The target is a DUF3450 domain-containing protein from Odoribacteraceae.

Target sequence: MRNLIYWIVLGFTWSFSACQDVTVGYLVVDETAGYAKDTMYIVTNTENELQRLENILATFYSNNISLKKELEEKEATLQETKEQKYEELDERLTPIWDAMEEEDADFDALMDQQMAIEEEIDEKYDPILAEIETNIAELKEQQENLAKDMGIESPEILKTQIEEYQMKVDYKLAWVSSKIEGVQGTEPVLYSVVRVKTEKEENIAKFMENVEVLGAGMVCVKYDSEIAGGTYTITLKIENEGRSRILEDVFTIVAKEVPAEEPIPMPEE

Starting binder, a nanobody (numbered sequentially along the chain): QLQLVESGGGLVQAGGSMRLSCAASRNIYRMLLGWHRQAPGKQRELVAKIGYARAKYADSVKGRFTISRDNTKNTVYLQMNSLKVEDTAVYYCAASNFRGREEYWGQGTQVTVSS

Predicted structure:
């Protein structure tokens, strides 16, 4: 307990020191400073990767059309059944809710009536919903097993990746790393790339044209840069007024070139 | 002790659109949810409310605003289209616990519609 007060005072003192000395700041870079994920995988043509992912999913469903149809039917039935339950709840409860707004409302009796209706509707629908949900889970397990046998990524993961890549394409989103950890100092703290290691030195210039380090050490690569495929390990300079530190080989970008593919249409229902 | 936090407010031109979000700190499934607003010098008024599925709207916003809920994210939304200067107000998210007769309110988010 005595040491807790000591730590609070010390922390407060550090805060005051950072605020009080703008011309003589501090910069602390931990021995283990770096990124939680120190490697970022990018593709050099985002539209090509989106098409590649879409083609994998379309191929999977073309080979598994009966499973696709059955899963879609069960999911639609689940949604329709939930909507029916919720509409029945609202229809039955609206008079109760209207009565609760009256000045002389007997809230205890009305709450009892609401709870009874909710229990009745739950008992009607919950067994039906549970059966449909079990059937969907079994179909999704089949889907995962078939994808594994084909040596492809999970269809559910592919759908998520397609959504993410669609966003990148629609908004021309840059590739962005997490924040650097283990760096504290008097603001502003500036980050710059001072060295790049890669197998072909001629690729460094184009890489540097397309890479920027933002506040908090976030490494950004421009959308659809013309960076050559390869591994780029960067060294950062971290600086504020009057101080600087170098973090050698602190972050790696792996750039993958993705060839164009012809679209494979998603199979019909 | 349900906490409600609104977001998405700001400045928008008349005729524009805006979507407000309200995140709840716990499950909202059995709650009646709503949006209210208070313009400068006026009393707080109901804008929209939603039960399990059905919504009700103030006459002044019918056809322009849509309330919705996402129980899996414990979030309620207000989509505001065709905004008018008179829609300028602080917008509050509200929830009612039917079983406890309790009302919970967010801190509000400012919506300003400029001409």
């Amino acid at each position: 307990m005595r040491n807790l007060i000591y730590w609070i005072v010390l922390g407060f003192t550090w805060s005051f020191s950072a605020c009080q000395d703008v011309t003589v700041g501090y910069l602390v870079v931990d021995e283990t400073a770096g990124y939680a994920k120190d490697t970022m995988y990018i593709v050099t043509n985002t539209e090509n990767e989106l098409q590649r992912l879409e083609n994998i999913l379309a191929t999977f469903y073309s080979n598994n059309i009966s499973l696709k149809k059955e899963l879609e039917e069960k999911e639609a039935t689940l949604q329709e059944t939930k909507e029916q339950k919720y509409e029945e709840l609202d229809e039955r409860l609206t008079p109760i809710w209207d009565a609760m707004e009256e000045e002389d409302a007997d809230f205890d009796a009305l709450m009892d009536q609401q709870m009874a209706i909710e229990e009745e509707i739950d008992e009607k629908y919950d067994p039906i919903l549970a059966e449909i949900e079990t059937n969907i889970a079994e179909l999704k397990e089949q889907q995962e097993n078939l994808a594994k046998d084909m040596g492809i990524e999970s269809p559910e993961i592919l759908k998520t990746q397609i959504e993410e890549y669609q966003m990148k394409v629609d908004y021309k989103l840059a590739w962005v790393s997490s924040k650097i950890e283990g760096v504290q100092g008097t603001e502003p703290v500036l980050y710059s790339v001072v060295r790049v290691k890669t197998e072909k030195e001629e690729n460094i210039a184009k890489f540097m044209e397309n890479v920027e380090v933002l506040g908090a050490g976030m490494v950004c690569v421009k959308y659809d840069s013309e960076i050559a495929g390869g591994t780029y390990t960067i060294t950062l300079k971290i600086e504020n007024e009057g101080r600087s530190r170098i973090l050698e080989d602190v972050f790696t970008i792996v750039a993958k070139e993705v060839p164009a593919e012809e679209p494979i249409p998603m199979p019909e229902e | 002790q349900l906490q409600l936090v609104e977001s998405g407010g700001g400045l928008v031109q008349a005729g524009g659109s805006m979507r407000l979000s309200c995140a709840a700190s716990r499950n909202i499934y059995r709650m009646l949810l709503g949006w209210h607003r208070q313009a400068p010098g006026k009393q707080r008024e109901l804008v929209a409310k939603i039960g399990y599925a059905r919504a009700k709207y103030a006459d002044s916003v019918k056809g322009r605003f849509t309330i919705s809920r996402d129980n899996t994210k414990n979030t309620v939304y207000l989509q505001m289209n065709s905004l008018k200067v008179e829609d300028t107000a602080v917008y509050y998210c509200a929830a009612s616990n039917f079983r406890g007769r309790e009302e919970y309110w967010g801190q509000g988010t400012q919506v300003t519609v400029s001409s």

All structures and effects on binding are a computer model's best guesses, not measurements.

## Round 1: Y29L

The binder's Tyr29, in CDR1, rests against the target's Tyr86. What does Y29L do to the interaction?

Result: It is predicted to loosen it, so the starting design remains the current lead. The variant has no reliable placement on the target. Leucine is hydrophobic, but it probably cannot replace the broad contact between aromatic rings.

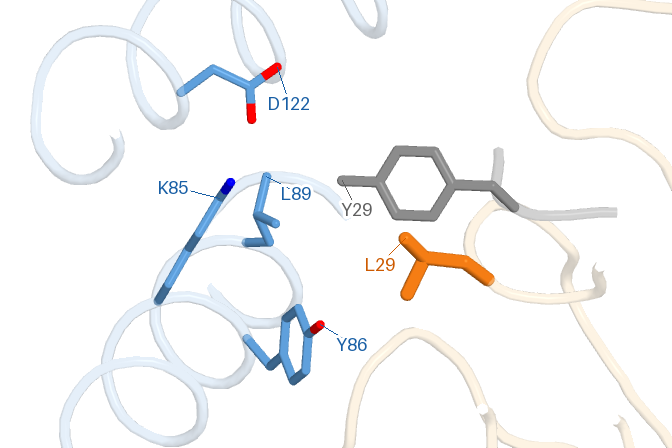
Y29L, with the old side chain in gray, the new one in orange, and target residues Lys85, Tyr86, Leu89 and Asp122 in blue. Dashes in these pictures mark polar contacts in a single prediction; the description keeps to bonds found in a majority of the models.

## Round 2: R101H

In CDR3, the binder's Arg101 lies against the target's Phe107. Is the R101H variant better, worse or the same as the current lead?

Result: Far worse in the prediction, with no dependable bound structure. Arginine can lay its long chain and flat, charged tip along an aromatic ring, and histidine may be too short to do so here.

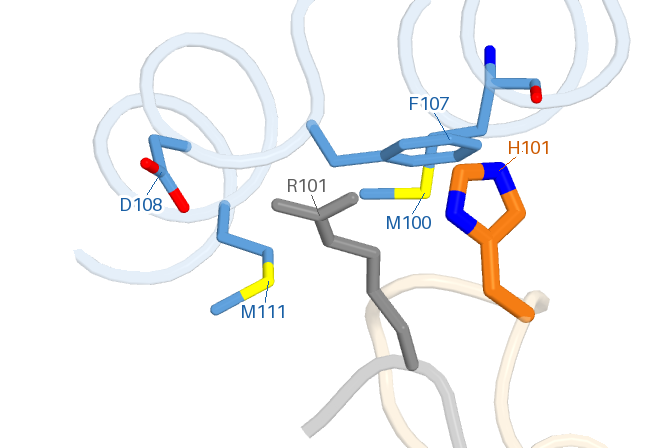
R101H, overlaid on the earlier design's pose, with target residues Met100, Phe107, Asp108 and Met111.

## Round 3: Y52F

The binder's Tyr52, in CDR2, nestles among the target's Tyr86, Leu89, Leu93 and Trp97. It hydrogen-bonds to target Glu118 and, through its backbone, to Asp90. Does Y52F strengthen binding?

Result: No, predicted binding gets much weaker, and the variant cannot be placed with confidence. Phenylalanine lacks only the hydroxyl, which suggests that the hydrogen bond to Glu118 matters greatly.

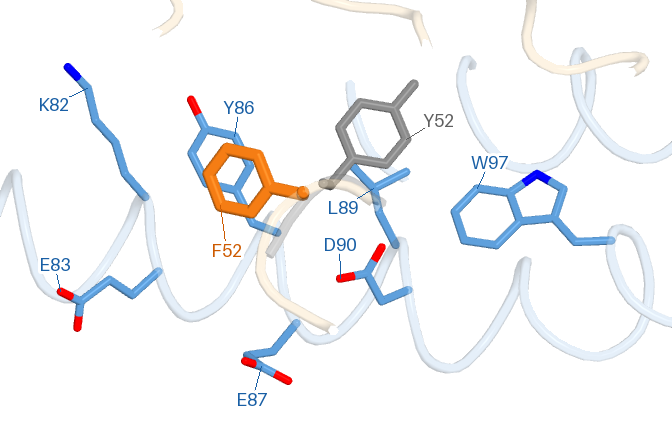
Y52F, overlaid on the earlier design's pose, with target residues including Tyr86, Leu89, Asp90 and Trp97.

## Round 4: G51S, Y52V and R54K

Near Tyr52 and its hydrophobic contacts, the binder's Gly51 grazes target Asp90 and Trp97. Binder Arg54 lies along target Glu87, Asp90 and Glu91, with a salt bridge to Glu87 and a backbone hydrogen bond to Asp90. What do G51S, Y52V and R54K together do to the interaction?

Result: They loosen it greatly in the model, and no convincing complex emerges. Valine has neither the ring nor the hydroxyl of Tyr52, making it a likely cause, though the mutations cannot be judged separately.

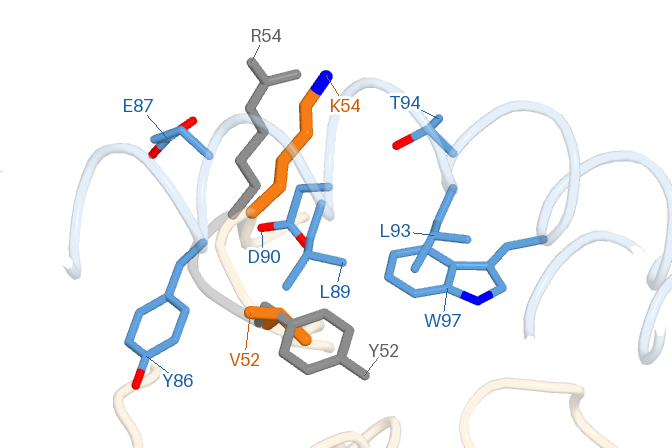
Y52V and R54K, overlaid on the earlier design's pose, with target residues including Tyr86, Glu87, Asp90 and Trp97.

## Round 5: R30Y

The binder's Arg30, in CDR1, leans on target Glu118 and forms salt bridges with it and Asp122. Is R30Y better, worse or the same for binding?

Result: Far worse, as computed, and the binding geometry is uncertain. A neutral tyrosine cannot form salt bridges, so this acidic patch probably loses a partner it needs.

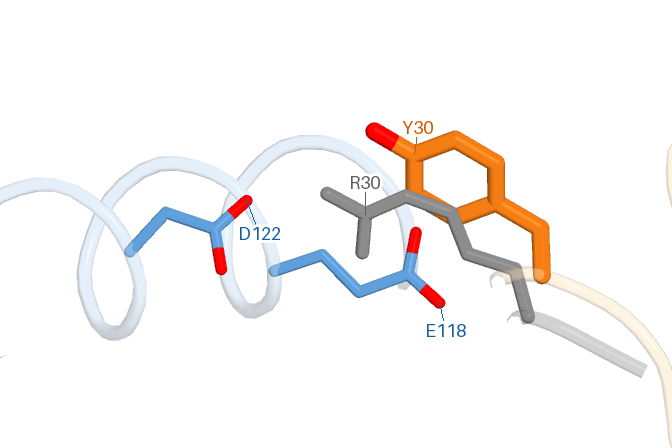
R30Y with target residues Glu118 and Asp122.

## Round 6: K56Y

The binder's Lys56, in CDR2, only brushes the target's Thr94. Does K56Y strengthen binding?

Result: No, binding is predicted to weaken, and the starting design still leads. The variant has no trustworthy pose, and so light a contact does not explain the loss. Positive charge may help near this acidic target even without a salt bridge.

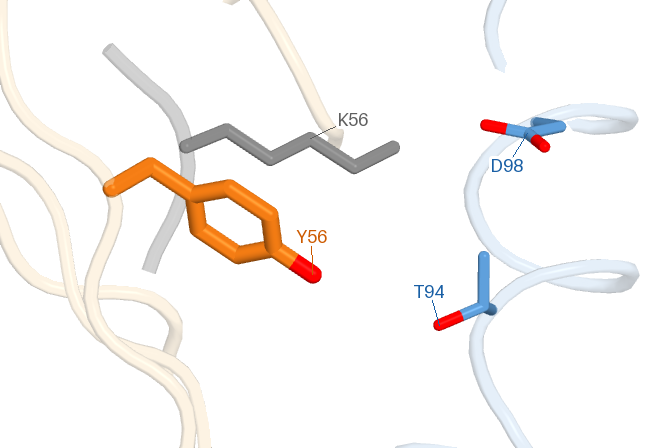
K56Y with target residues Thr94 and Asp98.

## Round 7: F98R

The binder's Phe98, in CDR3, sits against target Trp97 and Gln114. What does F98R do to the interaction?

Result: It tightens the modelled interaction, and this variant becomes the current lead. Arg98 contacts target Met111 instead, while binder Arg54 gains a salt bridge to target Glu91. Arginine plausibly suits the site because its long chain can meet methionine while its charge complements the acidic surroundings.

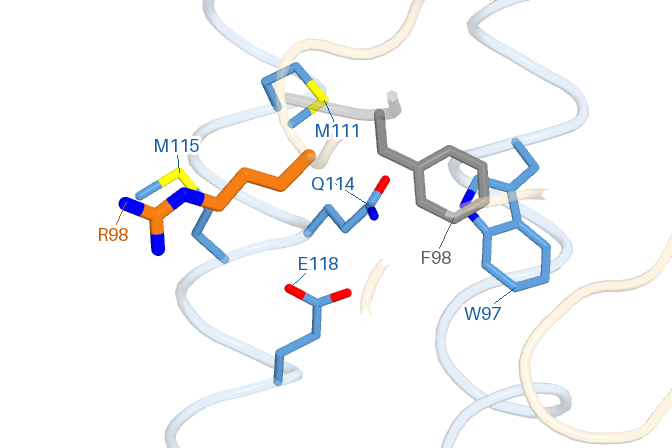
F98R with target residues Trp97, Met111, Gln114, Met115 and Glu118.

## Round 8: L32R, R99Y and G100S

In the current lead, Leu32 and Gly100 make no lasting contact with the target, and Arg99 just reaches target Phe107. Is a variant with L32R, R99Y and G100S better, worse or the same?

Result: Better by prediction, and all three mutations carry forward. Arg32 settles against target Trp97, Tyr99 skims Met111, and Ser100 lightly touches Phe107 and Met111. The salt bridge to target Glu118 passes from binder Arg30 to Arg98. A cation–π interaction between Arg32 and the tryptophan could contribute, but this round isolates no single mutation.

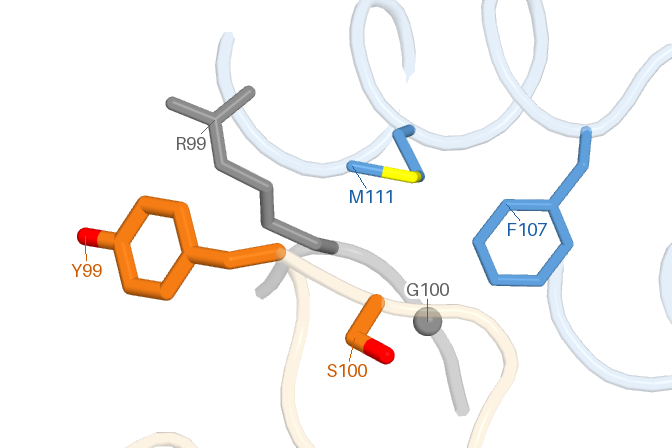
R99Y and G100S with target residues Phe107 and Met111.

## Round 9: M31Y and R54T

The binder's Met31 has no consistent target contact, whereas its Arg54 now forms salt bridges with target Glu87 and Glu91. Do M31Y and R54T strengthen binding?

Result: No, computed binding gets weaker, and the pair is dropped. Thr54 gives up the salt bridges but stays against target Asp90, keeping the backbone hydrogen bond and adding a side-chain one. Tyr31 finds no steady partner, and binder Tyr99 gains contact with target Met115. Either the lost charge or a disturbance of CDR1 could be responsible.

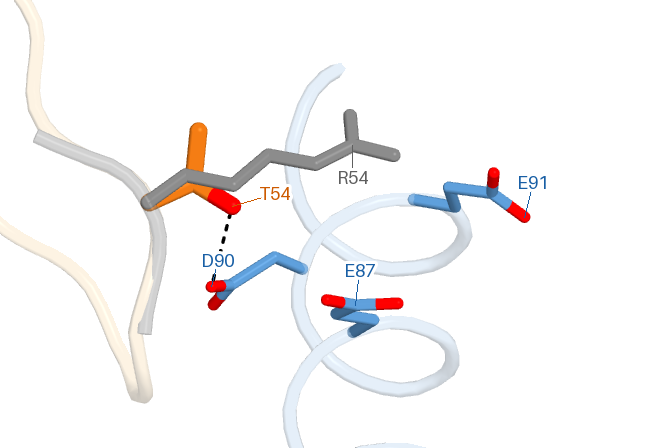
R54T with target residues Glu87, Asp90 and Glu91.

## Round 10: Y29D, R30D and A53V

The binder's Tyr29 and Ala53 both touch target Tyr86. Tyr29 also hydrogen-bonds to target Lys85, and the Ala53 backbone to Asp90. Binder Arg30 rests on target Glu118 and pairs with Asp122. What do Y29D, R30D and A53V do to the interaction?

Result: They are predicted to loosen it sharply, leaving no credible pose. The aspartates are the likelier cause, since they remove an aromatic contact and put negative charge beside the target's carboxylates.

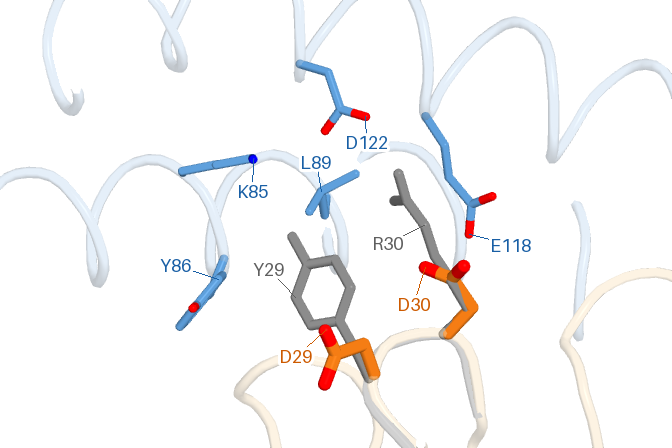
Y29D and R30D, overlaid on the earlier design's pose, with target residues including Lys85, Tyr86, Glu118 and Asp122.

## Round 11: A53V, R54T and E102D

Binder Ala53 meets target Tyr86, and binder Arg54 pairs with target Glu87 and Glu91. The binder's Glu102 has no stable contact. Is a variant with A53V, R54T and E102D better, worse or the same?

Result: About the same in the model, so the current lead stays. Val53 keeps alanine's contacts and also reaches Glu87, Thr54 again bonds to target Asp90, and Asp102 remains unengaged. The Arg54 salt bridges appear replaceable, although gains and losses may be cancelling.

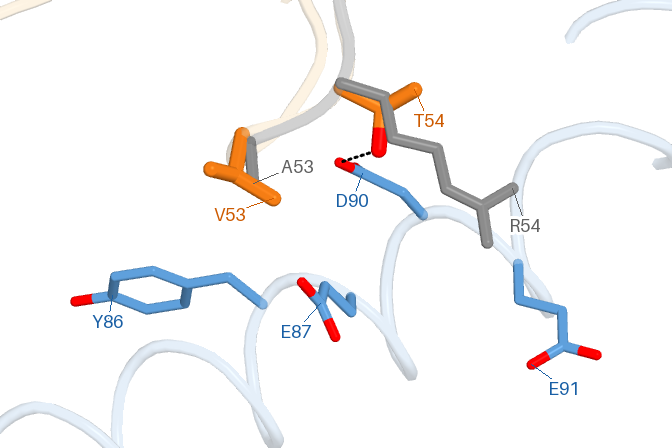
R54T and A53V with target residues Tyr86, Glu87, Asp90 and Glu91.

## Round 12: R32Y, G51N and Y52H

The binder's Arg32 lies on target Trp97, which binder Gly51 only grazes. Binder Tyr52 fills the neighboring hydrophobic patch and bonds to target Asp90 and Glu118. Do R32Y, G51N and Y52H strengthen binding?

Result: No, expected binding is far weaker, with no well-defined complex. Histidine probably cannot match tyrosine's reach and packing, though crowding at position 51 or the loss of Arg32 could also matter.

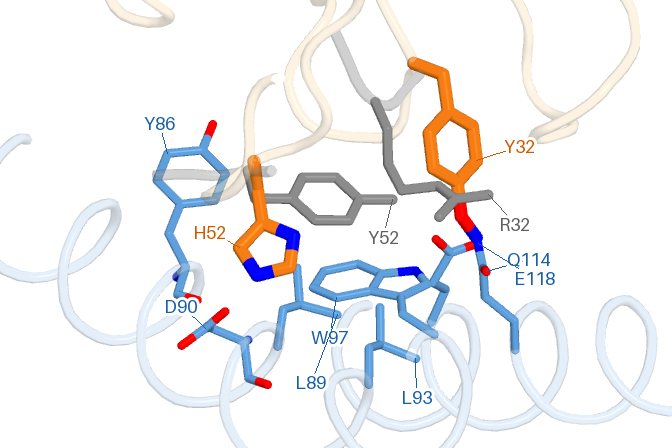
Y52H and R32Y with target residues including Tyr86, Leu93, Trp97 and Glu118.

## Round 13: Y99R

The binder's Tyr99 makes only glancing contact with target Met111. What does Y99R, which restores the original residue, do to the interaction?

Result: It loosens the predicted interaction, so tyrosine stays. Arg99 contacts target Met111 and Met115 and forms a salt bridge with Glu118, but binder Arg98 loses its contact with Met115. The adjacent arginines may compete for the same patch, a reminder that new contacts need not improve a design.

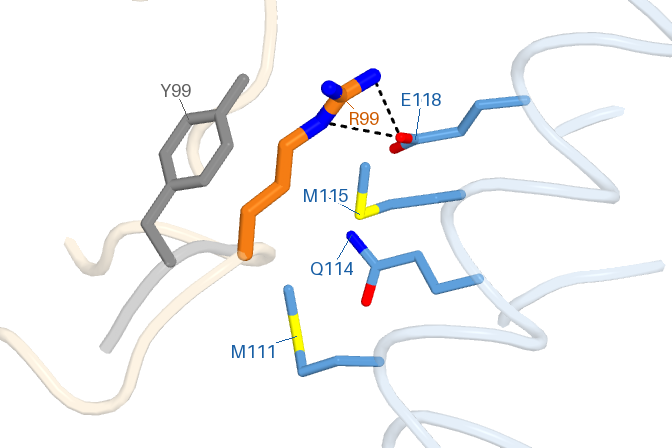
Y99R with target residues Met111, Gln114, Met115 and Glu118.

## Round 14: R32Y and Y99V

Binder Arg32 presses against target Trp97, while binder Tyr99 skims target Met111. Is a variant with R32Y and Y99V better, worse or the same?

Result: Far worse by prediction. The binder shifts on the target, and Tyr32 holds no steady contact. Val99 sits against Met111, and binder Arg30 regains its salt bridge to target Glu118. Losing the arginine against Trp97 may drive the decline, but valine's share is unknown.

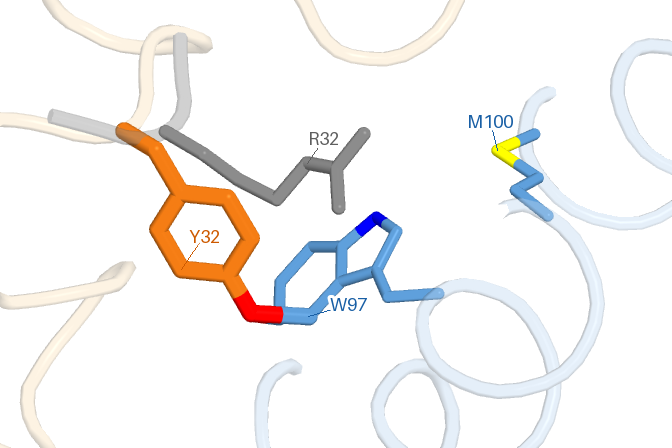
R32Y with target residues Trp97 and Met100.

## Round 15: R54T and S96K

Binder Arg54 still lies along target Glu87, Asp90 and Glu91, while Ser96, in CDR3, has no persistent target contact. Do R54T and S96K strengthen binding?

Result: Yes, predicted binding strengthens, and both mutations are kept. Thr54 hydrogen-bonds to Asp90 through both backbone and side chain. Lys96 makes no steady contact, and binder Lys49 loses its salt bridge to target Glu101, so the contacts do not readily explain the gain. Lys96 may offset the positive charge lost at position 54. Because R54T fares differently with different partners, it cannot take the credit alone.

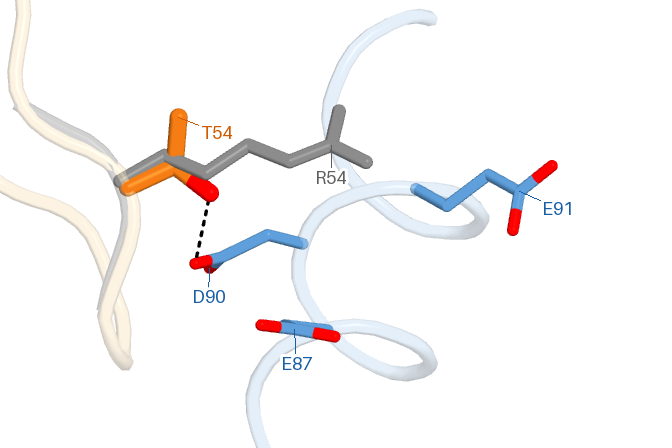
R54T with target residues Glu87, Asp90 and Glu91.

## What the target wants

The best design comes from round 15 and carries L32R, R54T, S96K, F98R, R99Y and G100S. It is predicted to bind far better than the start, with moderate confidence in its modelled interface.

Final sequence: QLQLVESGGGLVQAGGSMRLSCAASRNIYRMRLGWHRQAPGKQRELVAKIGYATAKYADSVKGRFTISRDNTKNTVYLQMNSLKVEDTAVYYCAAKNRYSREEYWGQGTQVTVSS

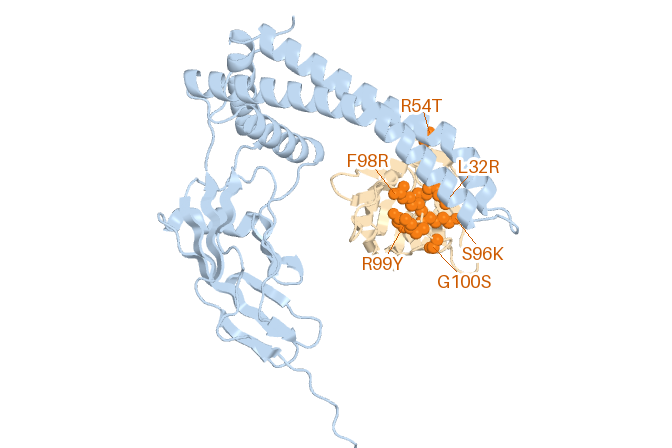
The final complex, with the target in pale blue, the binder in pale orange, and side chains that differ from the start as orange spheres.

The site is mostly helical, with hydrophobic patches among acidic residues. The predictions strongly favor tyrosine at binder position 52, with its ring against target Tyr86, Leu89, Leu93 and Trp97 and its hydroxyl reaching Glu118. They also favor tyrosine at binder position 29, beside target Lys85 and Tyr86. Binder positions 53 and 54 hold target Asp90 through their backbones and tolerate some change of side chain.

Elsewhere, the predictions favor arginine: at binder positions 30 and 98 for target Asp122 and Glu118, at 101 for target Phe107, and probably at 32 for target Trp97. Positive charge does not help everywhere, since tyrosine is preferred to arginine at binder position 99 beside Arg98.

The predictions argue against removing the Tyr52 hydroxyl, giving up the Tyr29 ring, or trading the binder's Arg30, Lys56 or Arg101 for aromatic residues. On the less direct evidence of combined mutations, they also disfavor tyrosine at position 32 and acidic side chains at positions 29 and 30.